Interviewer: The target is a metal-binding protein from Propionibacteriaceae.

Target sequence: MLSYAVHEHHRCVPVDDYTRDFVDVPRFVEFCRACPQHDQTWACPEFDFDPRDVWARYSWIHLIAFSMDFDPDQRRTGWERDELTREVMDTFHREKKRALRTMIRLRNRVPGSQVLGAGSCELCRVCTRQQGRPCRLPQLLVHSMESMGADVEATSRELFDHPIEWSDGTSLPDSYVIVMGLVCNQPDLPPDAWGTPRHGVAARPSARAVKAQ

Starting minibinder: GDKLFDRMKRKMKRYVKRLKRLARKSKRKKKGKEFIKFLDDNFYLLMLGLRFYRQFADKIIAKYLKAIQ

Here is the predicted structure of the unmutated complex.
């Protein structure tokens, strides 16, 4: 089992600035269509709407980076590839679900807002879309930042100073990161919007607001 | 756990097989061989990337696909 701390970082940006610098719908939708998971989930179907219309509804995006910072002893070379890959997958699944629930709770406290998640939906073993049936968990159904044309790699690197690191499956990088967003029409979040860190082996207080830039 | 890993590994093997087929059909023989080697050397990295860092893995794969046209 991996040992890590989860750190939450927050950045609020006007949608007009974010879309100018980080959103390219034609380019990134093309990447989504190439994905093996494309059109296999209700979260990432072939859309019958223009993702740019999603951005146009909102004035602000609250970006949250959930960094999984691995303990130095675990980052050493020498992992068996299947074993490390299983542990990383289990860690990502667990932390993506926790991050999504955090974002949903935030949405419920910010009227008229919408959550943009990270990557593919992983809530069911097999999505009911593959069976032609409605989503089992419509209250948790969100579209991803990526499916709306956002450059998540550039967002993480430039707004959070967190370049996405790669591993060859035999060692851990310093960290992995999950980036999600809440698009809304208010620049401020409720004062207790950030939850107590409860992820991984050790948790740390959330980073908050512009001051952390 | 193990069931998720095994399912994802099977899906990734099928995807890589399709990409290798494209690389072997390419008139750009050197680039096709480079792509096959990249896919073999980076199987687990791509498996994680296509799952969790989709855009990053897609950018790399798209660059190779363009190079073998």
């Amino acid at each position: 089992m991996l040992s890590y701390a989860v750190h939450e970082h927050h950045r609020c940006v006007p949608v007009d600035d974010y879309t100018r610098d980080f959103v390219d719908v034609p380019r990134f939708v093309e990447f989504c269509r190439a994905c093996p998971q494309h059109d296999q989930t209700w979260a990432c179907p072939e859309f019958d709407f223009d993702p740019r219309d999603v951005w146009a509804r909102y004035s602000w995006i609250h970006l949250i980076a959930f960094s999984m910072d691995f303990d130095p002893d675990q980052r050493r070379t020498g992992w068996e590839r299947d074993e490390l890959t299983r542990e990383v997958m289990d860690t990502f699944h667990r932390e993506k679900k926790r991050a999504l629930r955090t974002m949903i709770r935030l949405r419920n406290r910010v009227p008229g807002s919408q959550v943009l998640g990270a990557g593919s939906c992983e809530l069911c073993r097999v999505c009911t879309r593959q069976q032609g049936r409605p989503c089992r968990l419509p209250q948790l159904l969100v579209h991803s930042m990526e499916s709306m044309g956002a450059d998540v790699e550039a967002t993480s690197r430039e707004l959070f100073d967190h370049p996405i690191e790669w591993s060859d499956g035999t060692s851990l990088p310093d960290s992995y990161v999950i980036v999600m967003g809440l698009v809304c029409n208010q620049p401020d979040l409720p004062p207790d919007a950030w939850g107590t860190p409860r992820h991984g082996v050790a948790a740390r207080p959330s980073a908050r607001a512009v001051k952390a830039q | 756990g193990d069931k998720l890993f095994d399912r994802m590994k099977r899906k990734m093997k099928r995807y890589v097989k399709r990409l290798k087929r494209l690389a072997r059909k390419s008139k750009r023989k050197k680039k096709g061989k480079e792509f096959i080697k990249f896919l073999d050397d980076n199987f687990y990295l791509l498996m994680l990337g296509l799952r969790f860092y989709r855009q990053f893995a897609d950018k790399i794969i798209a660059k190779y696909l363009k190079a073998i046209q």

Designer: Every structure and outcome here is computed by prediction rather than measured.

Interviewer: The first trial is F56M/A57Y. Binder F56 rests on target E153 and W166, and binder A57 grazes W166. Hypothetically, would this make binding worse or better?

Designer: Neither, by prediction, so the start remains the parent sequence. The methionine adds target I164 and the tyrosine lies against W166, to no evident benefit.

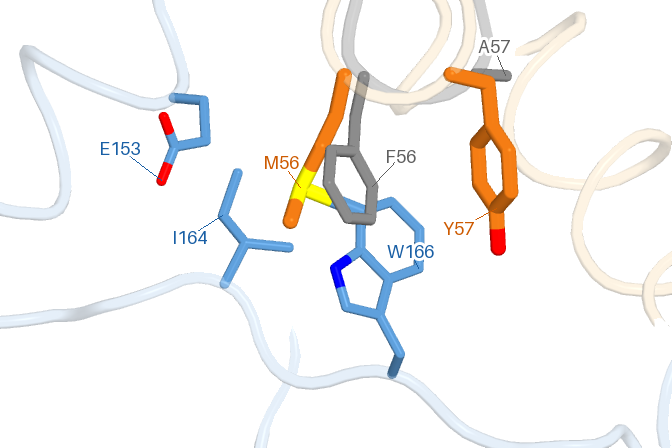
F56M/A57Y near target E153, I164 and W166, with old side chains gray, new ones orange and target residues blue. Each close-up shows one of several predicted models, with close polar atoms joined by dashes; the discussion ignores those that don't recur across predictions.

Interviewer: Should K9L/Y53W/F56M be considered a gain-of-binding variant? Binder K9 pairs with target D82, binder Y53 hydrogen-bonds to target V177's backbone amid hydrophobic residues, and binder F56 touches target W166.

Designer: No, the predicted loss is large. The binder cannot be placed reliably, so no contacts explain it.

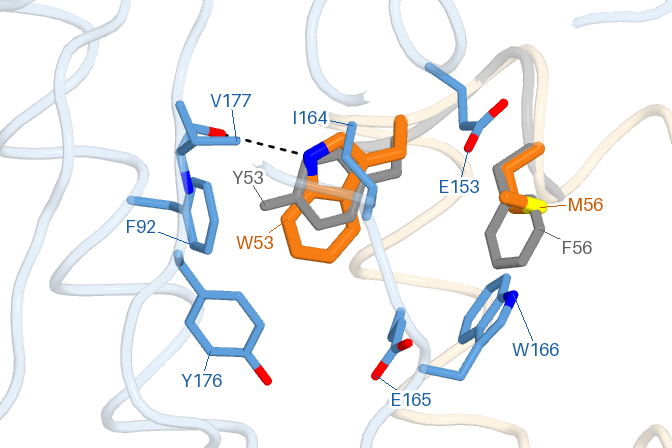
Y53W/F56M near target F92, I164, W166, Y176 and V177.

Interviewer: Would binding be better or worse after L50F/R54P/D58G? Binder L50 has no stable partner, while R54 and D58 touch target C35 and F31, respectively.

Designer: Far better, as modelled, and this becomes the parent sequence. The phenylalanine covers target A34, C35 and P36, the proline meets E146, and the glycine skims F31 and A34. Added nonpolar contact and less crowding may both help.

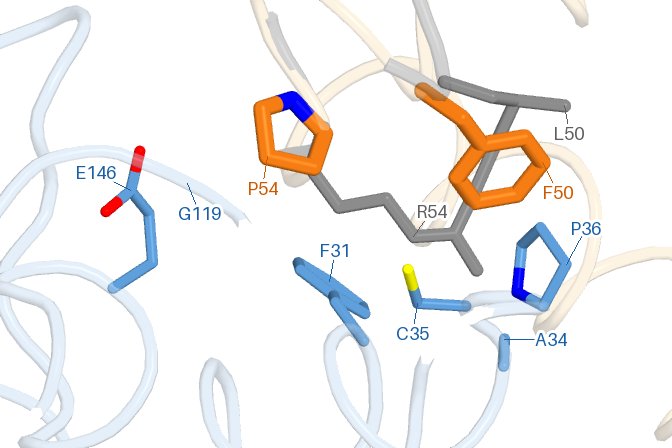
R54P/L50F near target A34, C35, P36 and E146.

Interviewer: Binder Y44 and Y53 hydrogen-bond to target D82 and V177, and binder F52 sits against target V88, F92 and Y176. Might Y44E/F52W/Y53G weaken or strengthen binding?

Designer: Weaken it, the prediction says. The tryptophan reaches target W166, but the glutamate brings negative charge beside D82, and the glycine loses the V177 bond. Repulsion and lost packing are plausible causes.

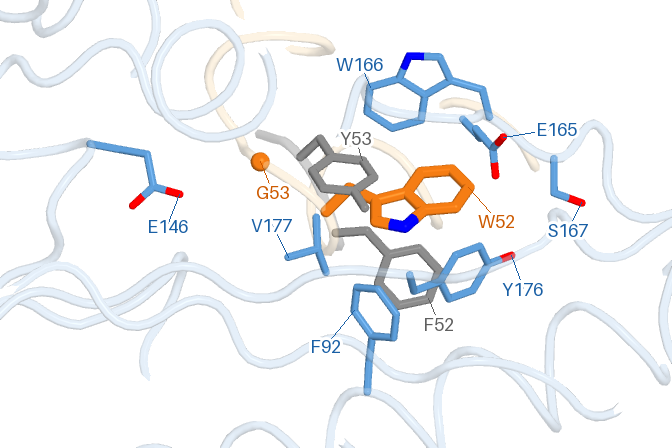
F52W/Y53G near target F92, W166, Y176 and V177.

Interviewer: Does L45P/F50Y/R51D gain binding? The leucine touches target D168, the phenylalanine covers A34 through P36, and the arginine forms a salt bridge with E122.

Designer: No, it is predicted to lose binding. The tyrosine and aspartate hydrogen-bond to target A34 and H93, but the aspartate also faces acidic E122. Proline touches target W166 and D168, yet may strain the binder's second helix.

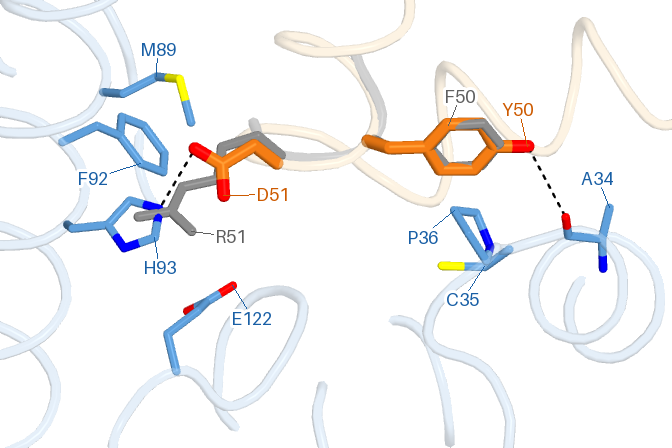
R51D/F50Y near target A34, P36, H93 and E122.

Interviewer: Would the binder do better or worse with F52V/F56A? The first ring contacts target V88, F92 and Y176, the second W166.

Designer: Predicted binding is better, making this the parent sequence. Valine keeps target F92 and Y176, alanine keeps W166, and binder L45, M47 and L48 pick up target W166, T85 and V88. Smaller side chains may let the second helix settle more snugly.

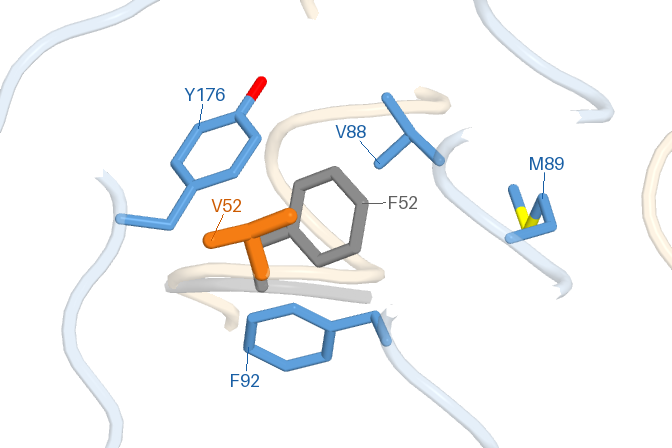
F52V near target V88, M89, F92 and Y176.

Interviewer: Binder G49 brushes target W166, and binder V52 meets target F92 and Y176. Hypothetically, would G49L/V52W hurt or help?

Designer: It hurts predicted binding greatly. The leucine presses on target W166, while the tryptophan leaves Y176 to lie along M89, F92, H93 and K96. This stretch probably lacks room for so much bulk.

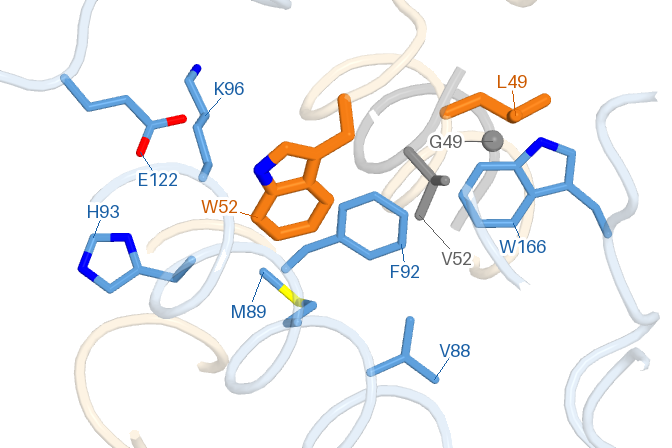
V52W/G49L near target M89, F92, H93, K96 and W166.

Interviewer: Is L45V/L48I/Y53H a gain-of-binding variant? The leucines touch target residues including W166 and V88, and the tyrosine bonds to V177's backbone.

Designer: No, it is predicted to be neutral, and the parent sequence stays. Valine retains the old contacts, isoleucine drops target V88, and histidine keeps I164 while bonding to E165's backbone. One backbone bond may substitute for another.

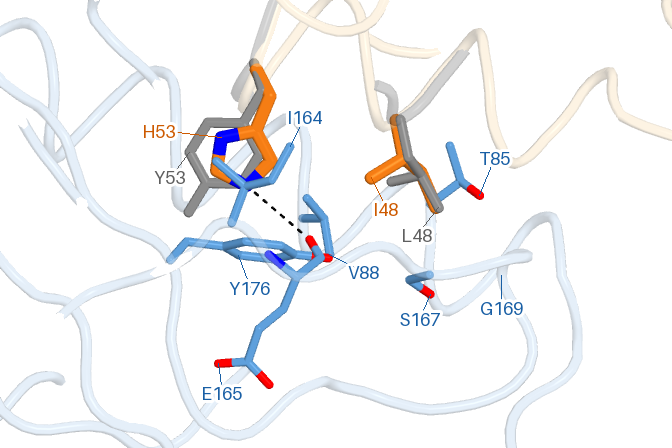
L48I/Y53H near target T85, V88, I164 and E165.

Interviewer: Binder F5 lies across target D82, T85 and R86, while binder R10 has no lasting contact. Better or worse after F5E/R10K?

Designer: Worse, according to the prediction. The lysine also finds no partner, the glutamate sits by acidic target D82, and binder D2 loses its salt bridge to target R86. Trading a ring for a repelling charge is the likelier cause.

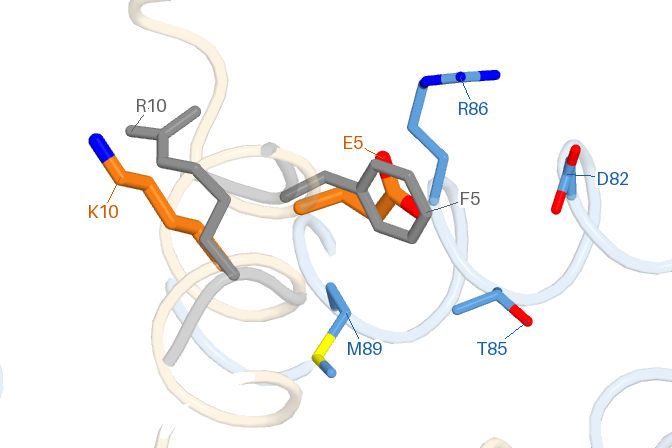
F5E/R10K with target D82, T85, R86 and M89.

Interviewer: Would M8F/R51F make binding weaker or stronger? Both old residues touch target M89, and the arginine also bonds to its backbone, touches H93 and pairs with E122.

Designer: Stronger, as computed, so this becomes the parent sequence. Both rings contact target M89, with binder F8 adding target Q37 and binder F51 meeting target F92 and E122. Binder K11 also gains target P36 and Q37. Broader packing seems to outweigh the lost salt bridge.

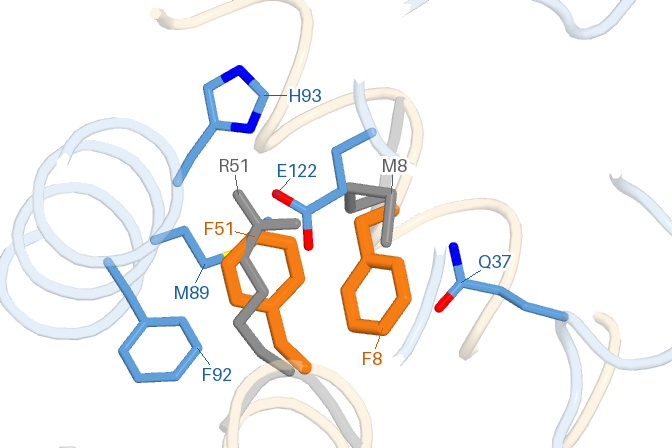
R51F/M8F near target Q37, M89, F92 and E122.

Interviewer: Binder K9 pairs with target D82, and binder F50 covers target C35 and P36. Should K9F/F50L count as a gain?

Designer: No, modelled binding falls. The leucine keeps both partners, but the new phenylalanine finds none. The missing salt bridge may matter, as may leucine's smaller surface.

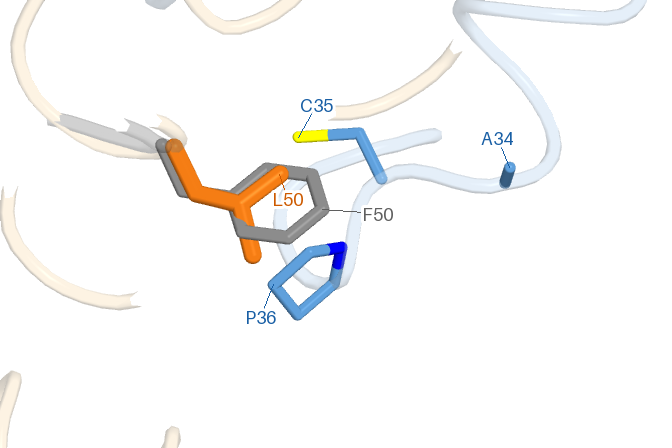
F50L near target A34, C35 and P36.

Interviewer: Would it bind better or worse after F8R/K9R/Y15E? In order, the old residues contact target Q37 and M89, D82, and A34 and P36.

Designer: Worse is the expectation, although the arginines form salt bridges with target E122 and D82. The Q37 contact and the bond to A34's backbone disappear, suggesting that charge pairs cannot replace these aromatic residues.

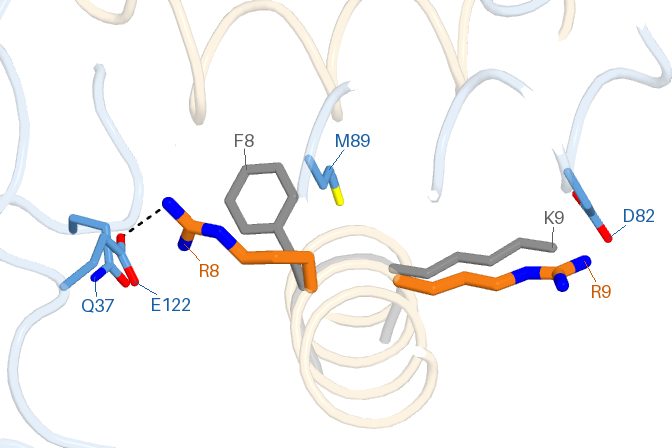
F8R/K9R near target Q37, D82, M89 and E122.

Interviewer: Binder F5 rests on target D82, T85 and R86, and binder Q55 hydrogen-bonds to the backbone of target A150 and V152. Might F5Y/Q55H worsen or improve binding?

Designer: It worsens predicted binding. The tyrosine bonds to target D82, but the histidine, while adding F31, loses both backbone bonds. Glutamine's amide, both donor and acceptor, probably fits that backbone better.

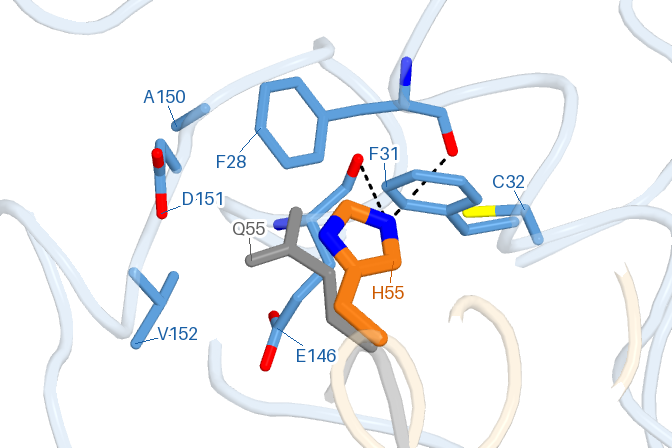
Q55H near target F28, F31, E146, A150 and V152.

Interviewer: Is F5W/Q55Y/G58I a gain? Binder F5 and Q55 have those same partners, and binder G58 skims target F31 and A34.

Designer: No, a loss is predicted. Tryptophan adds target M89, tyrosine reaches C32, and isoleucine lies on F31, A34 and C35. The extra packing apparently cannot repay the glutamine's lost bonds, and may crowd binder F50 off target C35.

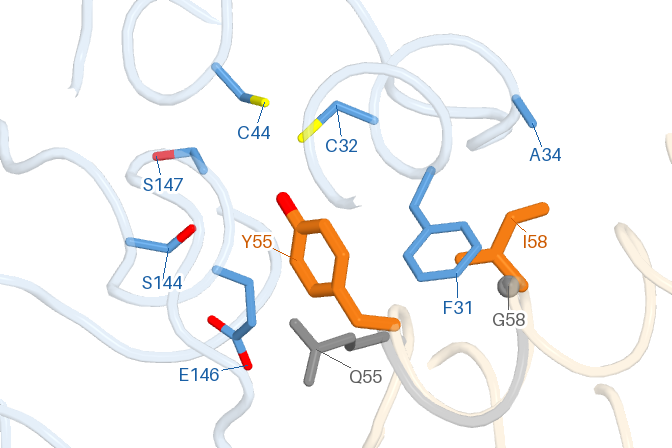
Q55Y/G58I near target F31, C32, A34 and E146.

Interviewer: Would binding rise or fall after Y44L/Y53D? These tyrosines hydrogen-bond to target D82 and V177.

Designer: It is expected to fall. Both bonds vanish, though the leucine still touches target R81 and D82. The aspartate sits near target E153, where repulsion probably adds to the cost.

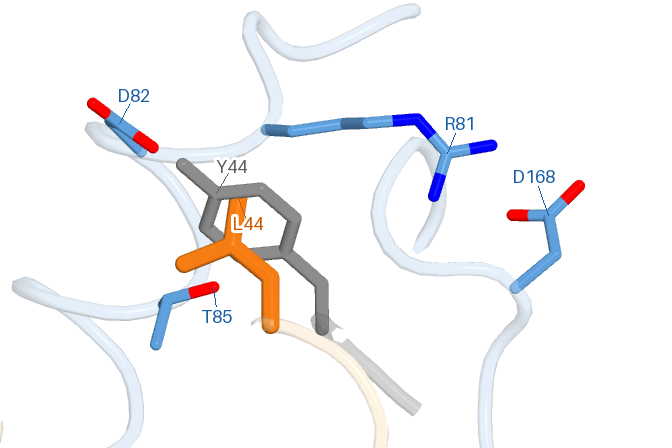
Y44L near target R81, D82, T85 and D168.

Interviewer: Hypothetically, is Y15F/Y44W/A56V worse or better? The tyrosines bond to target A34 and D82, and the alanine touches W166.

Designer: Worse, as modelled. The replacements add target C35, T85 and E153, respectively, but both hydrogen bonds go, along with binder K9's salt bridge. Those polar links seem worth more than the added contact.

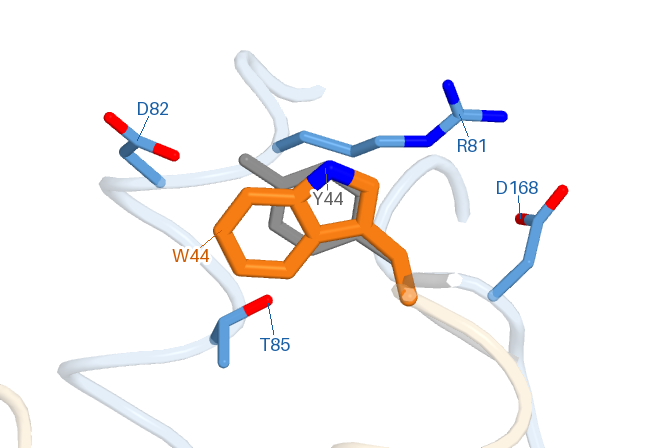
Y44W near target R81, D82, T85 and D168.

Interviewer: Does V52Y/Q55K gain binding? The valine meets target F92 and Y176, and the glutamine bonds to A150 and V152.

Designer: No, predicted binding drops sharply. The tyrosine bonds to target V88's backbone, while the lysine lies among F28, F31, C32 and E146 without the glutamine's bonds. Excess bulk and lost bonding may compound each other.

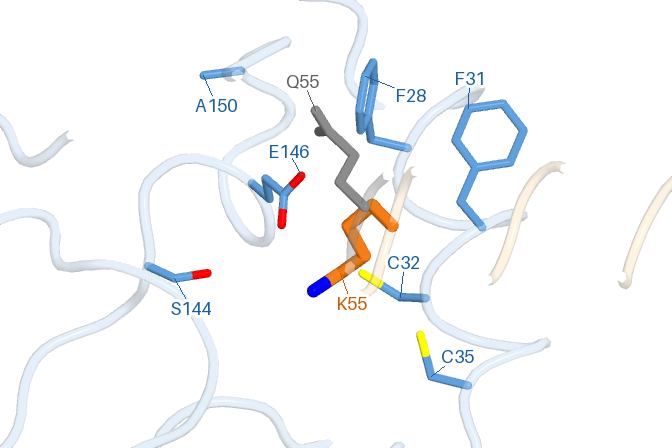
Q55K near target F28, F31, C32, E146 and A150.

Interviewer: Better or worse after F5Y/K11I/F51V? Binder F5 touches target D82, T85 and R86, binder K11 target P36 and Q37, and binder F51 target M89, F92 and E122.

Designer: Worse, by prediction. The tyrosine bonds to target D82, but isoleucine hardly reaches P36 and Q37, and valine keeps only M89. The shorter side chains probably leave gaps.

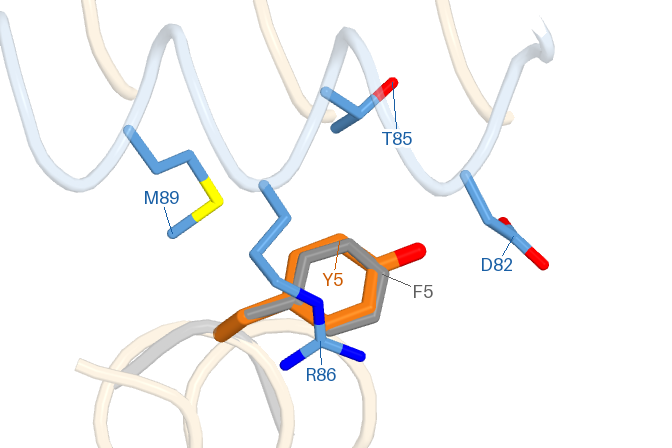
F5Y near target D82, T85, R86 and M89.

Interviewer: Which design ranks best overall?

Designer: The one carrying L50F/R54P/D58G, F52V/F56A and M8F/R51F. It is predicted to bind far better than the start, with a confidently modelled interface.

Its sequence: GDKLFDRFKRKMKRYVKRLKRLARKSKRKKKGKEFIKFLDDNFYLLMLGFFVYPQAAGKIIAKYLKAIQ

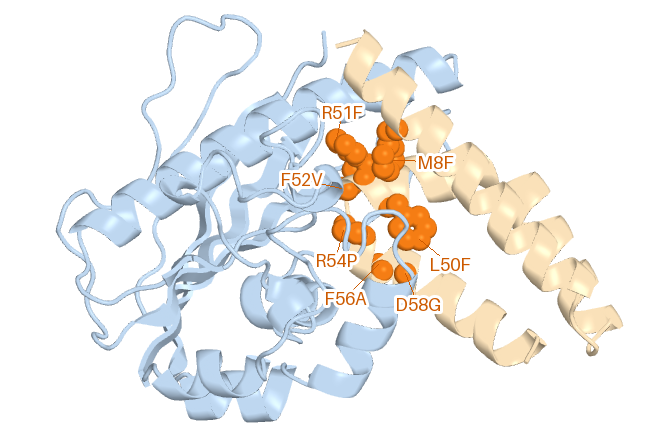
The whole final complex, with the target pale blue, the binder pale orange and side chains that differ from the start as orange spheres.

Interviewer: What does this target want from a binder?

Designer: Mutations always come in groups here, so individual preferences are inferred. The predictions favor phenylalanine at binder positions 5, 8, 50 and 51, covering the target's helical face from D82 to F92 and its loop from C35 to Q37. They favor small residues at binder 52, 56 and 58, beside target F92, W166 and F31.

They also favor keeping specific polar links: binder Y15, Y53 and Q55 to the target's backbone, and binder Y44 and K9 to target D82. Histidine appears tolerable at binder 53. They disfavor bulk at binder 52, acidic residues facing target D82, E122 or E153, and giving up the tyrosine and glutamine hydrogen bonds merely to touch more surface.